Antibody Fv design against the MazF toxin

The binder covered a patch of strands, loops and short helical stretches where charged side chains lay beside exposed backbone and a few hydrophobic residues. The target was a bacterial protein, transcriptional modulator of MazE/toxin MazF. All structures and effects on binding were computed, not measured.

Target sequence: MKRGDVVLAFYPFSSGIGGSRRPALVVQSDFYNDKLANVVIAQITTTAKNAHDRANIPISIGTPLGRQSGLLHDSVVSCINLATIHGGRIDRIIGCLSPDLMKSVDAGLRIALSL

Starting design: VH: QVQLQESGPGLVKPSETLSLTCTVSGGSISNYKDYWGWIRQPPGKGLEWIGSIHSNLPPFYNPSLKSRVTISVDTSKNQFSLKMNSMTAADTAVYYCARSTQRRLPASGRRLVRVFDYWGQGTLVTVSS VL: QSALTQPPSVSGAPGQRVAISCTGSSAVINGVDPVHWYQQLPRTAPKLLIYGNSDRPSGVPDRFSGSQSGTSASLVITGLQPEDEADYFCQSSYIYSTYKVFGTGTKVTVL

Numbering is sequential along each chain. Binder residues are marked heavy or light, and unmarked residues belong to the target. Each step mutated the reference, meaning the best design so far.

Step 1. Heavy Q102N + light I95L was predicted to be an affinity-neutral change, and the starting design remained the reference. In CDR-H3, the shorter heavy N102 kept a hydrogen bond to the D91 backbone but lost the one to I90. In CDR-L3, light L95 rested against L72 as the isoleucine had.

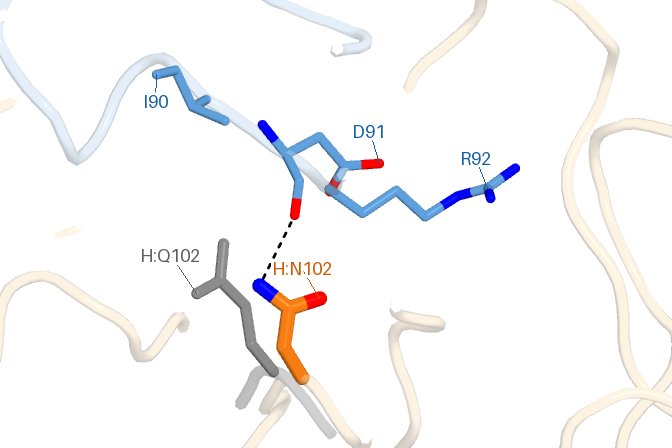
Heavy Q102N near I90, D91 and R92, with the old side chain gray, the new one orange and target residues blue. In every panel, a dashed line is a polar contact in that particular model; only those that persist from model to model count as bonds in the text.

Step 2. Heavy Y35F + heavy R110T hurt predicted binding and was dropped. Lacking the hydroxyl, heavy F35 in CDR-H1 still touched F10 but could not hydrogen-bond to the G88 backbone. Heavy T110 in CDR-H3 gave up a salt bridge with D5 and contact with C96. Losses at either position may have mattered.

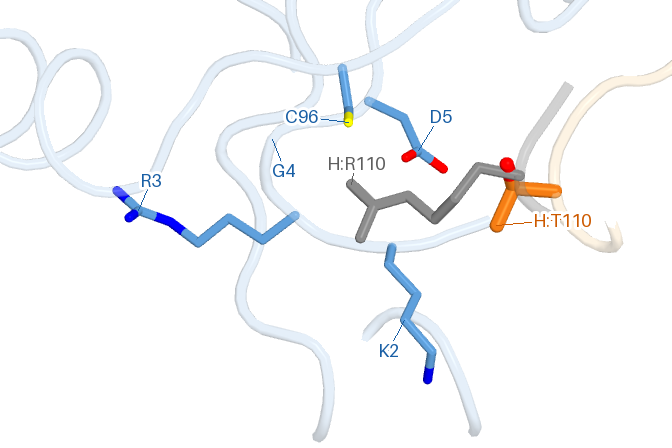
Heavy R110T near K2, D5 and C96.

Step 3. Heavy Y32R + light Y96F + light S97R left the modelled hold on the target much looser and was discarded. In CDR-H1, heavy R32 lay against A37, whereas the tyrosine had covered H86 and G87. Both CDR-L3 positions kept their backbone hydrogen bonds to R21, but light F96 lost P23. Heavy Q102 also lost its bonds to I90 and D91. Poorer aromatic packing was one plausible cause.

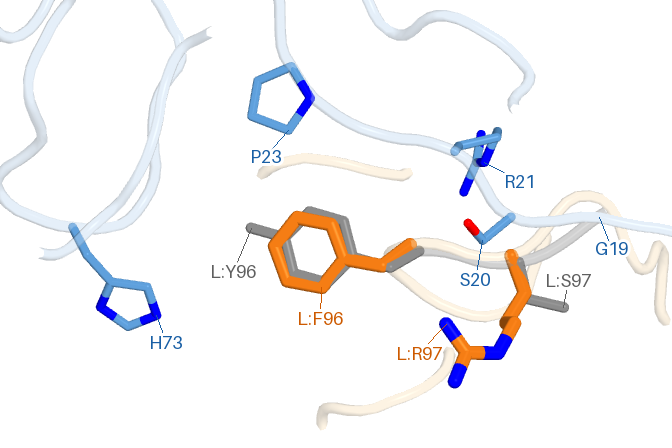
Light Y96F + light S97R near G19, R21, P23 and H73.

Step 4. Heavy L112T + light G31K + light I95T was computed to be strongly affinity-enhancing and became the reference. Heavy T112 in CDR-H3 preserved the packing and backbone pairing with I93, while its hydroxyl added a bond to that backbone. In CDR-L1, where glycine had only grazed L72, light K31 lay against it and bonded to the L71 backbone. Light T95 exchanged L72 contact for a backbone hydrogen bond to R21. The added bonds probably helped, though no mutation was tested alone.

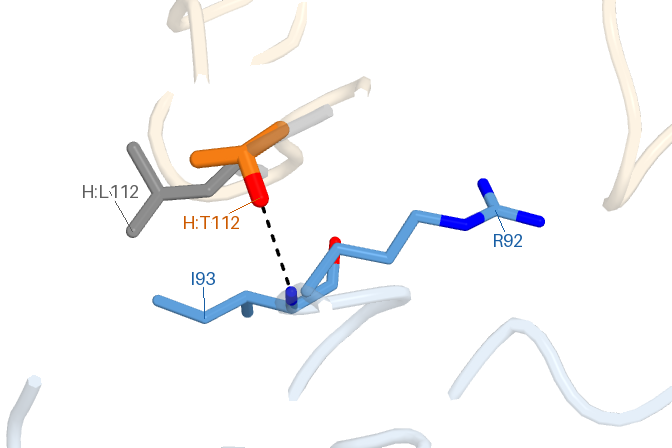
Heavy L112T near R92 and I93.

Step 5. Heavy L57D + heavy V113A + light D33I was predicted to hurt binding and was not kept. Heavy D57 in CDR-H2 gained a salt bridge with R89 but left G88, and heavy A113 lost a faint contact with R92. Light I33 replaced a salt bridge to R92 with nonpolar contact. Depriving that arginine of its acidic partner may have outweighed the new ion pair.

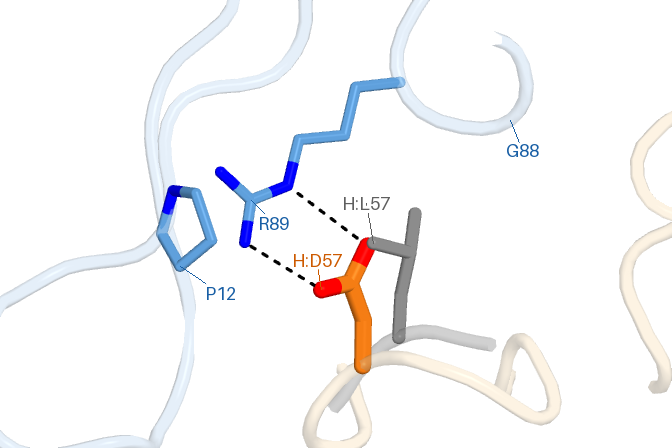
Heavy L57D near P12, G88 and R89.

Step 6. Heavy H54N + light T98G tightened the predicted hold and was carried forward. Heavy N54 in CDR-H2 only brushed G88, where histidine had packed. Light G98 in CDR-L3 gave up packing against F10 and a backbone pairing with G19, while heavy Y35 picked up F10. These mostly lost contacts did not explain the gain.

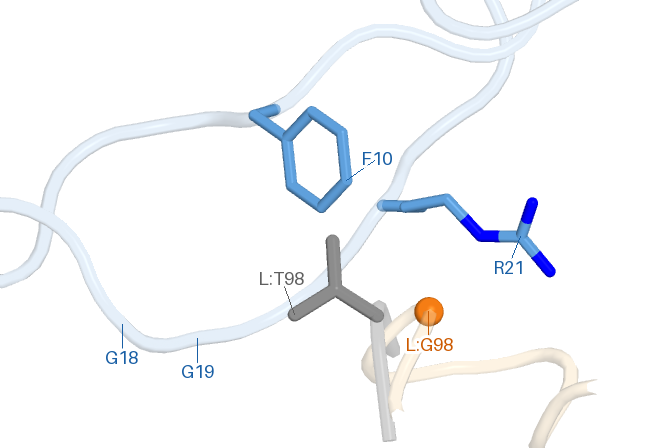
Light T98G near F10, G18, G19 and R21.

Step 7. Heavy F60L + light D33S + light N53G + light S93D was modelled as affinity-enhancing and became the reference. Light S33 surrendered the salt bridges to R21 and R92, and light D93 formed them from CDR-L3, where serine had hardly reached R21. Heavy L60 lost F10, and light position 53 had no stable contact before or after. The acid may have been better placed at its new site, despite the like charge of nearby D91.

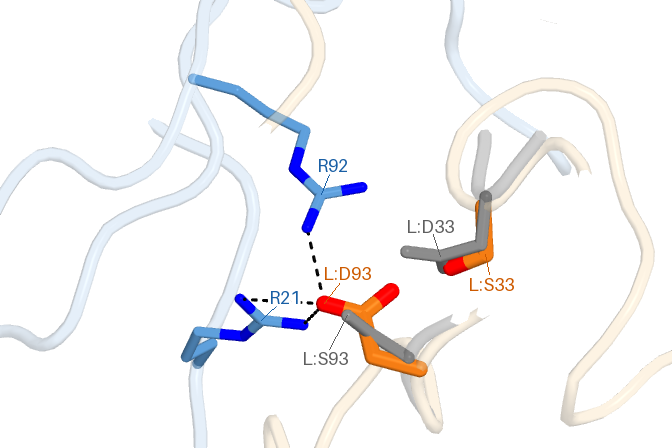
Light S93D + light D33S near R21 and R92.

Step 8. Light K31R + light G98S was neutral for predicted binding, so the reference stood. Light R31 stayed on L72 and traded G70 contact for a bond to the L71 backbone. Light S98 recovered the F10 and G19 contacts once made by threonine, without evident benefit.

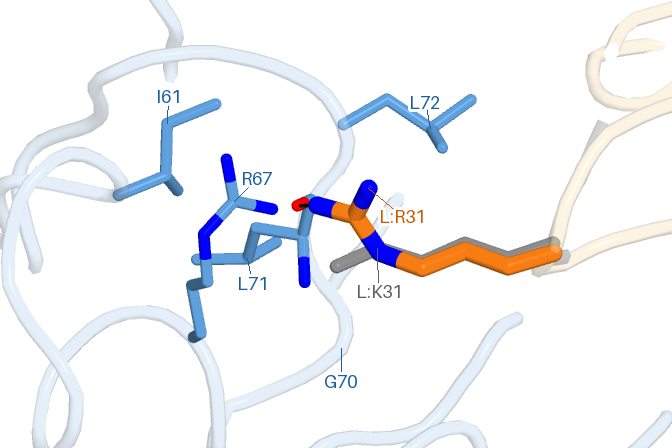
Light K31R near G70, L71 and L72.

Step 9. Heavy Y35V + heavy N54Y + heavy L57I left the computed hold about as it was and was not adopted. Heavy V35 lost the G88 hydrogen bond, while the larger heavy Y54 reached F10 and bonded to D91, perhaps compensating. Heavy I57 sat against F10 and R89 as leucine had.

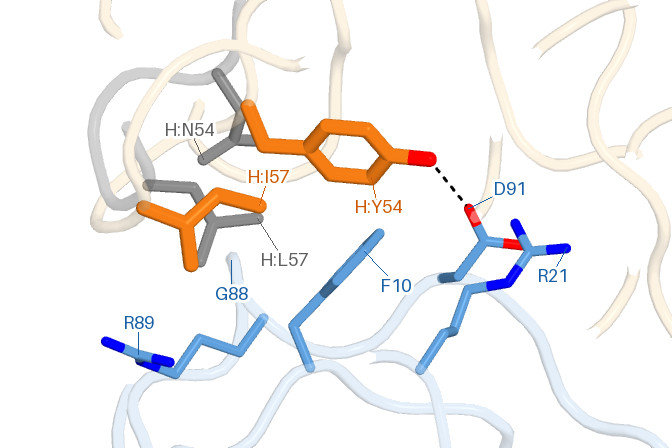
Heavy L57I + heavy N54Y near F10, G88, R89 and D91.

Step 10. Heavy Y32W + heavy T112L + light D93S was predicted to be strongly affinity-reducing and was discarded. Heavy W32 retained A37, H86 and G87 but not G88. Heavy L112 lost the hydroxyl bond to I93, and light S93 lost the salt bridges to R21 and R92. With light position 33 already a serine, neither site offered these arginines an acid, which probably contributed.

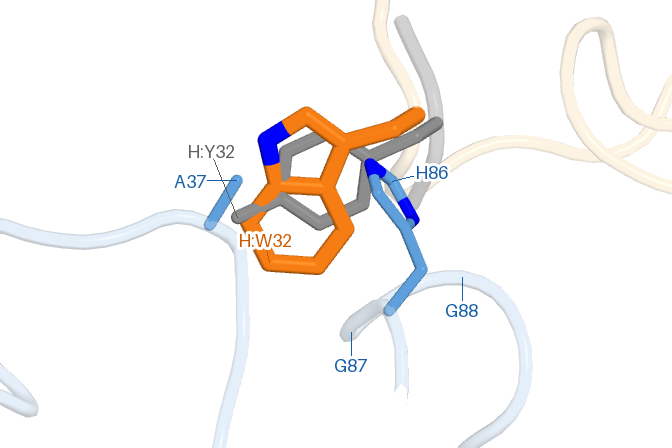
Heavy Y32W near A37, H86, G87 and G88.

Step 11. Heavy R110N + light Y96W made little difference to predicted binding and was not kept. Heavy N110 replaced the D5 salt bridge with a hydrogen bond and touched I93 instead of K2. Light W96 kept the backbone pairing with R21, its larger ring meeting L8, P23 and L72 instead of R22. A neutral partner may have sufficed for D5, or the wider packing offset a loss.

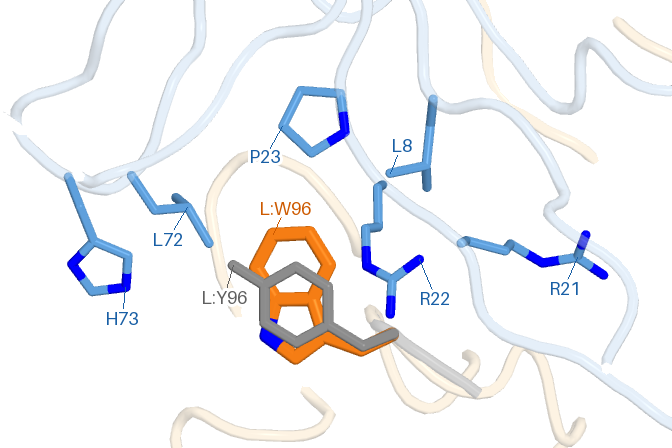
Light Y96W near L8, R21, P23 and L72.

Step 12. Light Y96F + light S97N left the modelled hold essentially unchanged, and the reference stayed. Light F96 lost R22 but still paired with the R21 backbone, and light N97, like serine, only skimmed G19 and R21. This tolerance of phenylalanine suggested that the drop in step 3 owed more to one or both new arginines.

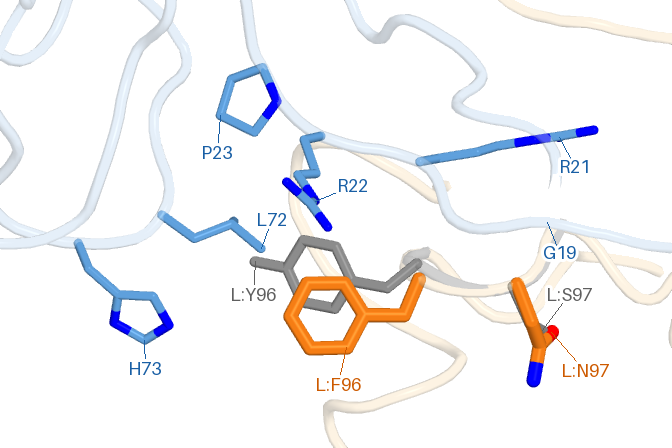
Light Y96F + light S97N near G19, R21, R22 and P23.

Step 13. Heavy Y35R + heavy Q102L was computed to be affinity-neutral and was not adopted. Heavy R35 preserved the bond to the G88 backbone and added one to I90, while heavy R114 lost its own to I90. Heavy L102 lay against R92 instead of D91. These exchanges may have roughly cancelled.

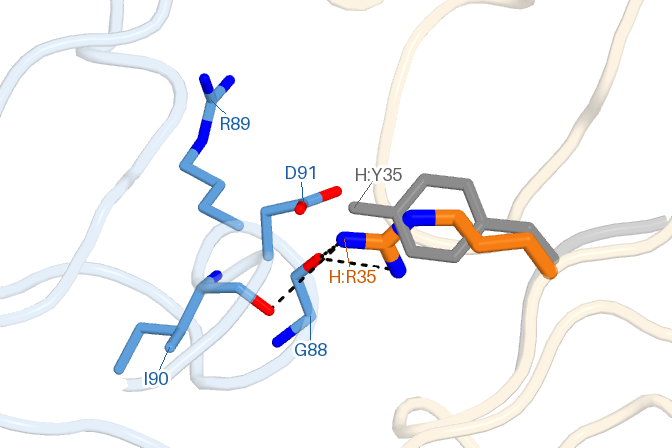
Heavy Y35R near G88, R89, I90 and D91.

Step 14. Heavy N56D + heavy L57W + heavy R110K + heavy R114Y greatly hurt predicted binding and was dropped. Heavy D56 drew back from H86. Bulky heavy W57 added packing and a hydrogen bond at G88, while heavy Y35 lost its bond there. Heavy K110 kept the D5 salt bridge, but heavy Y114 could not keep the one with D91. That loss was a plausible cause, and new contacts along G16 to G18 did not rescue the variant.

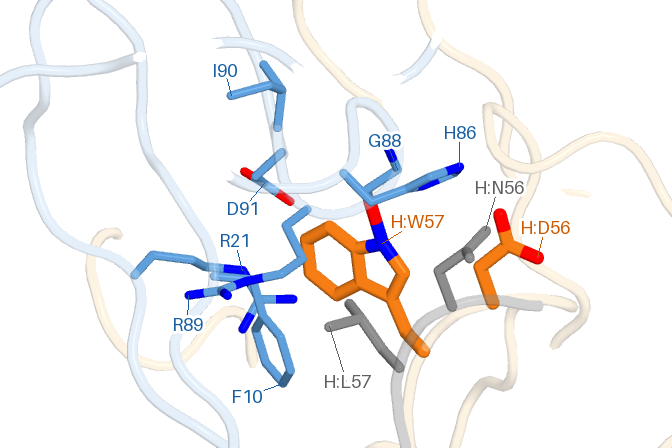
Heavy L57W + heavy N56D near F10, H86, G88 and R89.

The best design was the reference from step 7, combining the mutations of steps 4, 6 and 7. It was predicted to bind far better than the start, with a confidently modelled interface.

Final design: VH: QVQLQESGPGLVKPSETLSLTCTVSGGSISNYKDYWGWIRQPPGKGLEWIGSINSNLPPLYNPSLKSRVTISVDTSKNQFSLKMNSMTAADTAVYYCARSTQRRLPASGRRTVRVFDYWGQGTLVTVSS VL: QSALTQPPSVSGAPGQRVAISCTGSSAVINKVSPVHWYQQLPRTAPKLLIYGGSDRPSGVPDRFSGSQSGTSASLVITGLQPEDEADYFCQSDYTYSGYKVFGTGTKVTVL

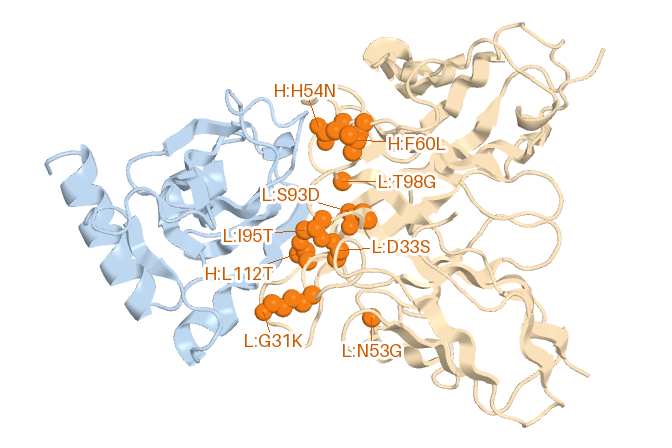
The final complex, with the target pale blue, the binder pale orange and side chains that differ from the start as orange spheres.

The predictions favored a binder that matched the target's charges and bonded to its exposed backbone, though grouped mutations left individual roles inferred. The apparent anchors were an acid at light 93 facing R21 and R92, arginine at heavy 114 facing D91, and threonine at heavy 112 along I93. Around them, the favored design had tyrosine at heavy 32 over H86 to G88, a long basic side chain at light 31 against L72, and a basic or amide partner for D5 seemed acceptable at heavy 110. Light 94 to 96 held R21 through their backbone, and light 96 tolerated different aromatic rings. The predictions disfavored combinations that removed the acidic partner of R92, broke the D91 salt bridge, abandoned D5, replaced heavy Y32, or put an acid or tryptophan in place of the aliphatic side chain at heavy 57.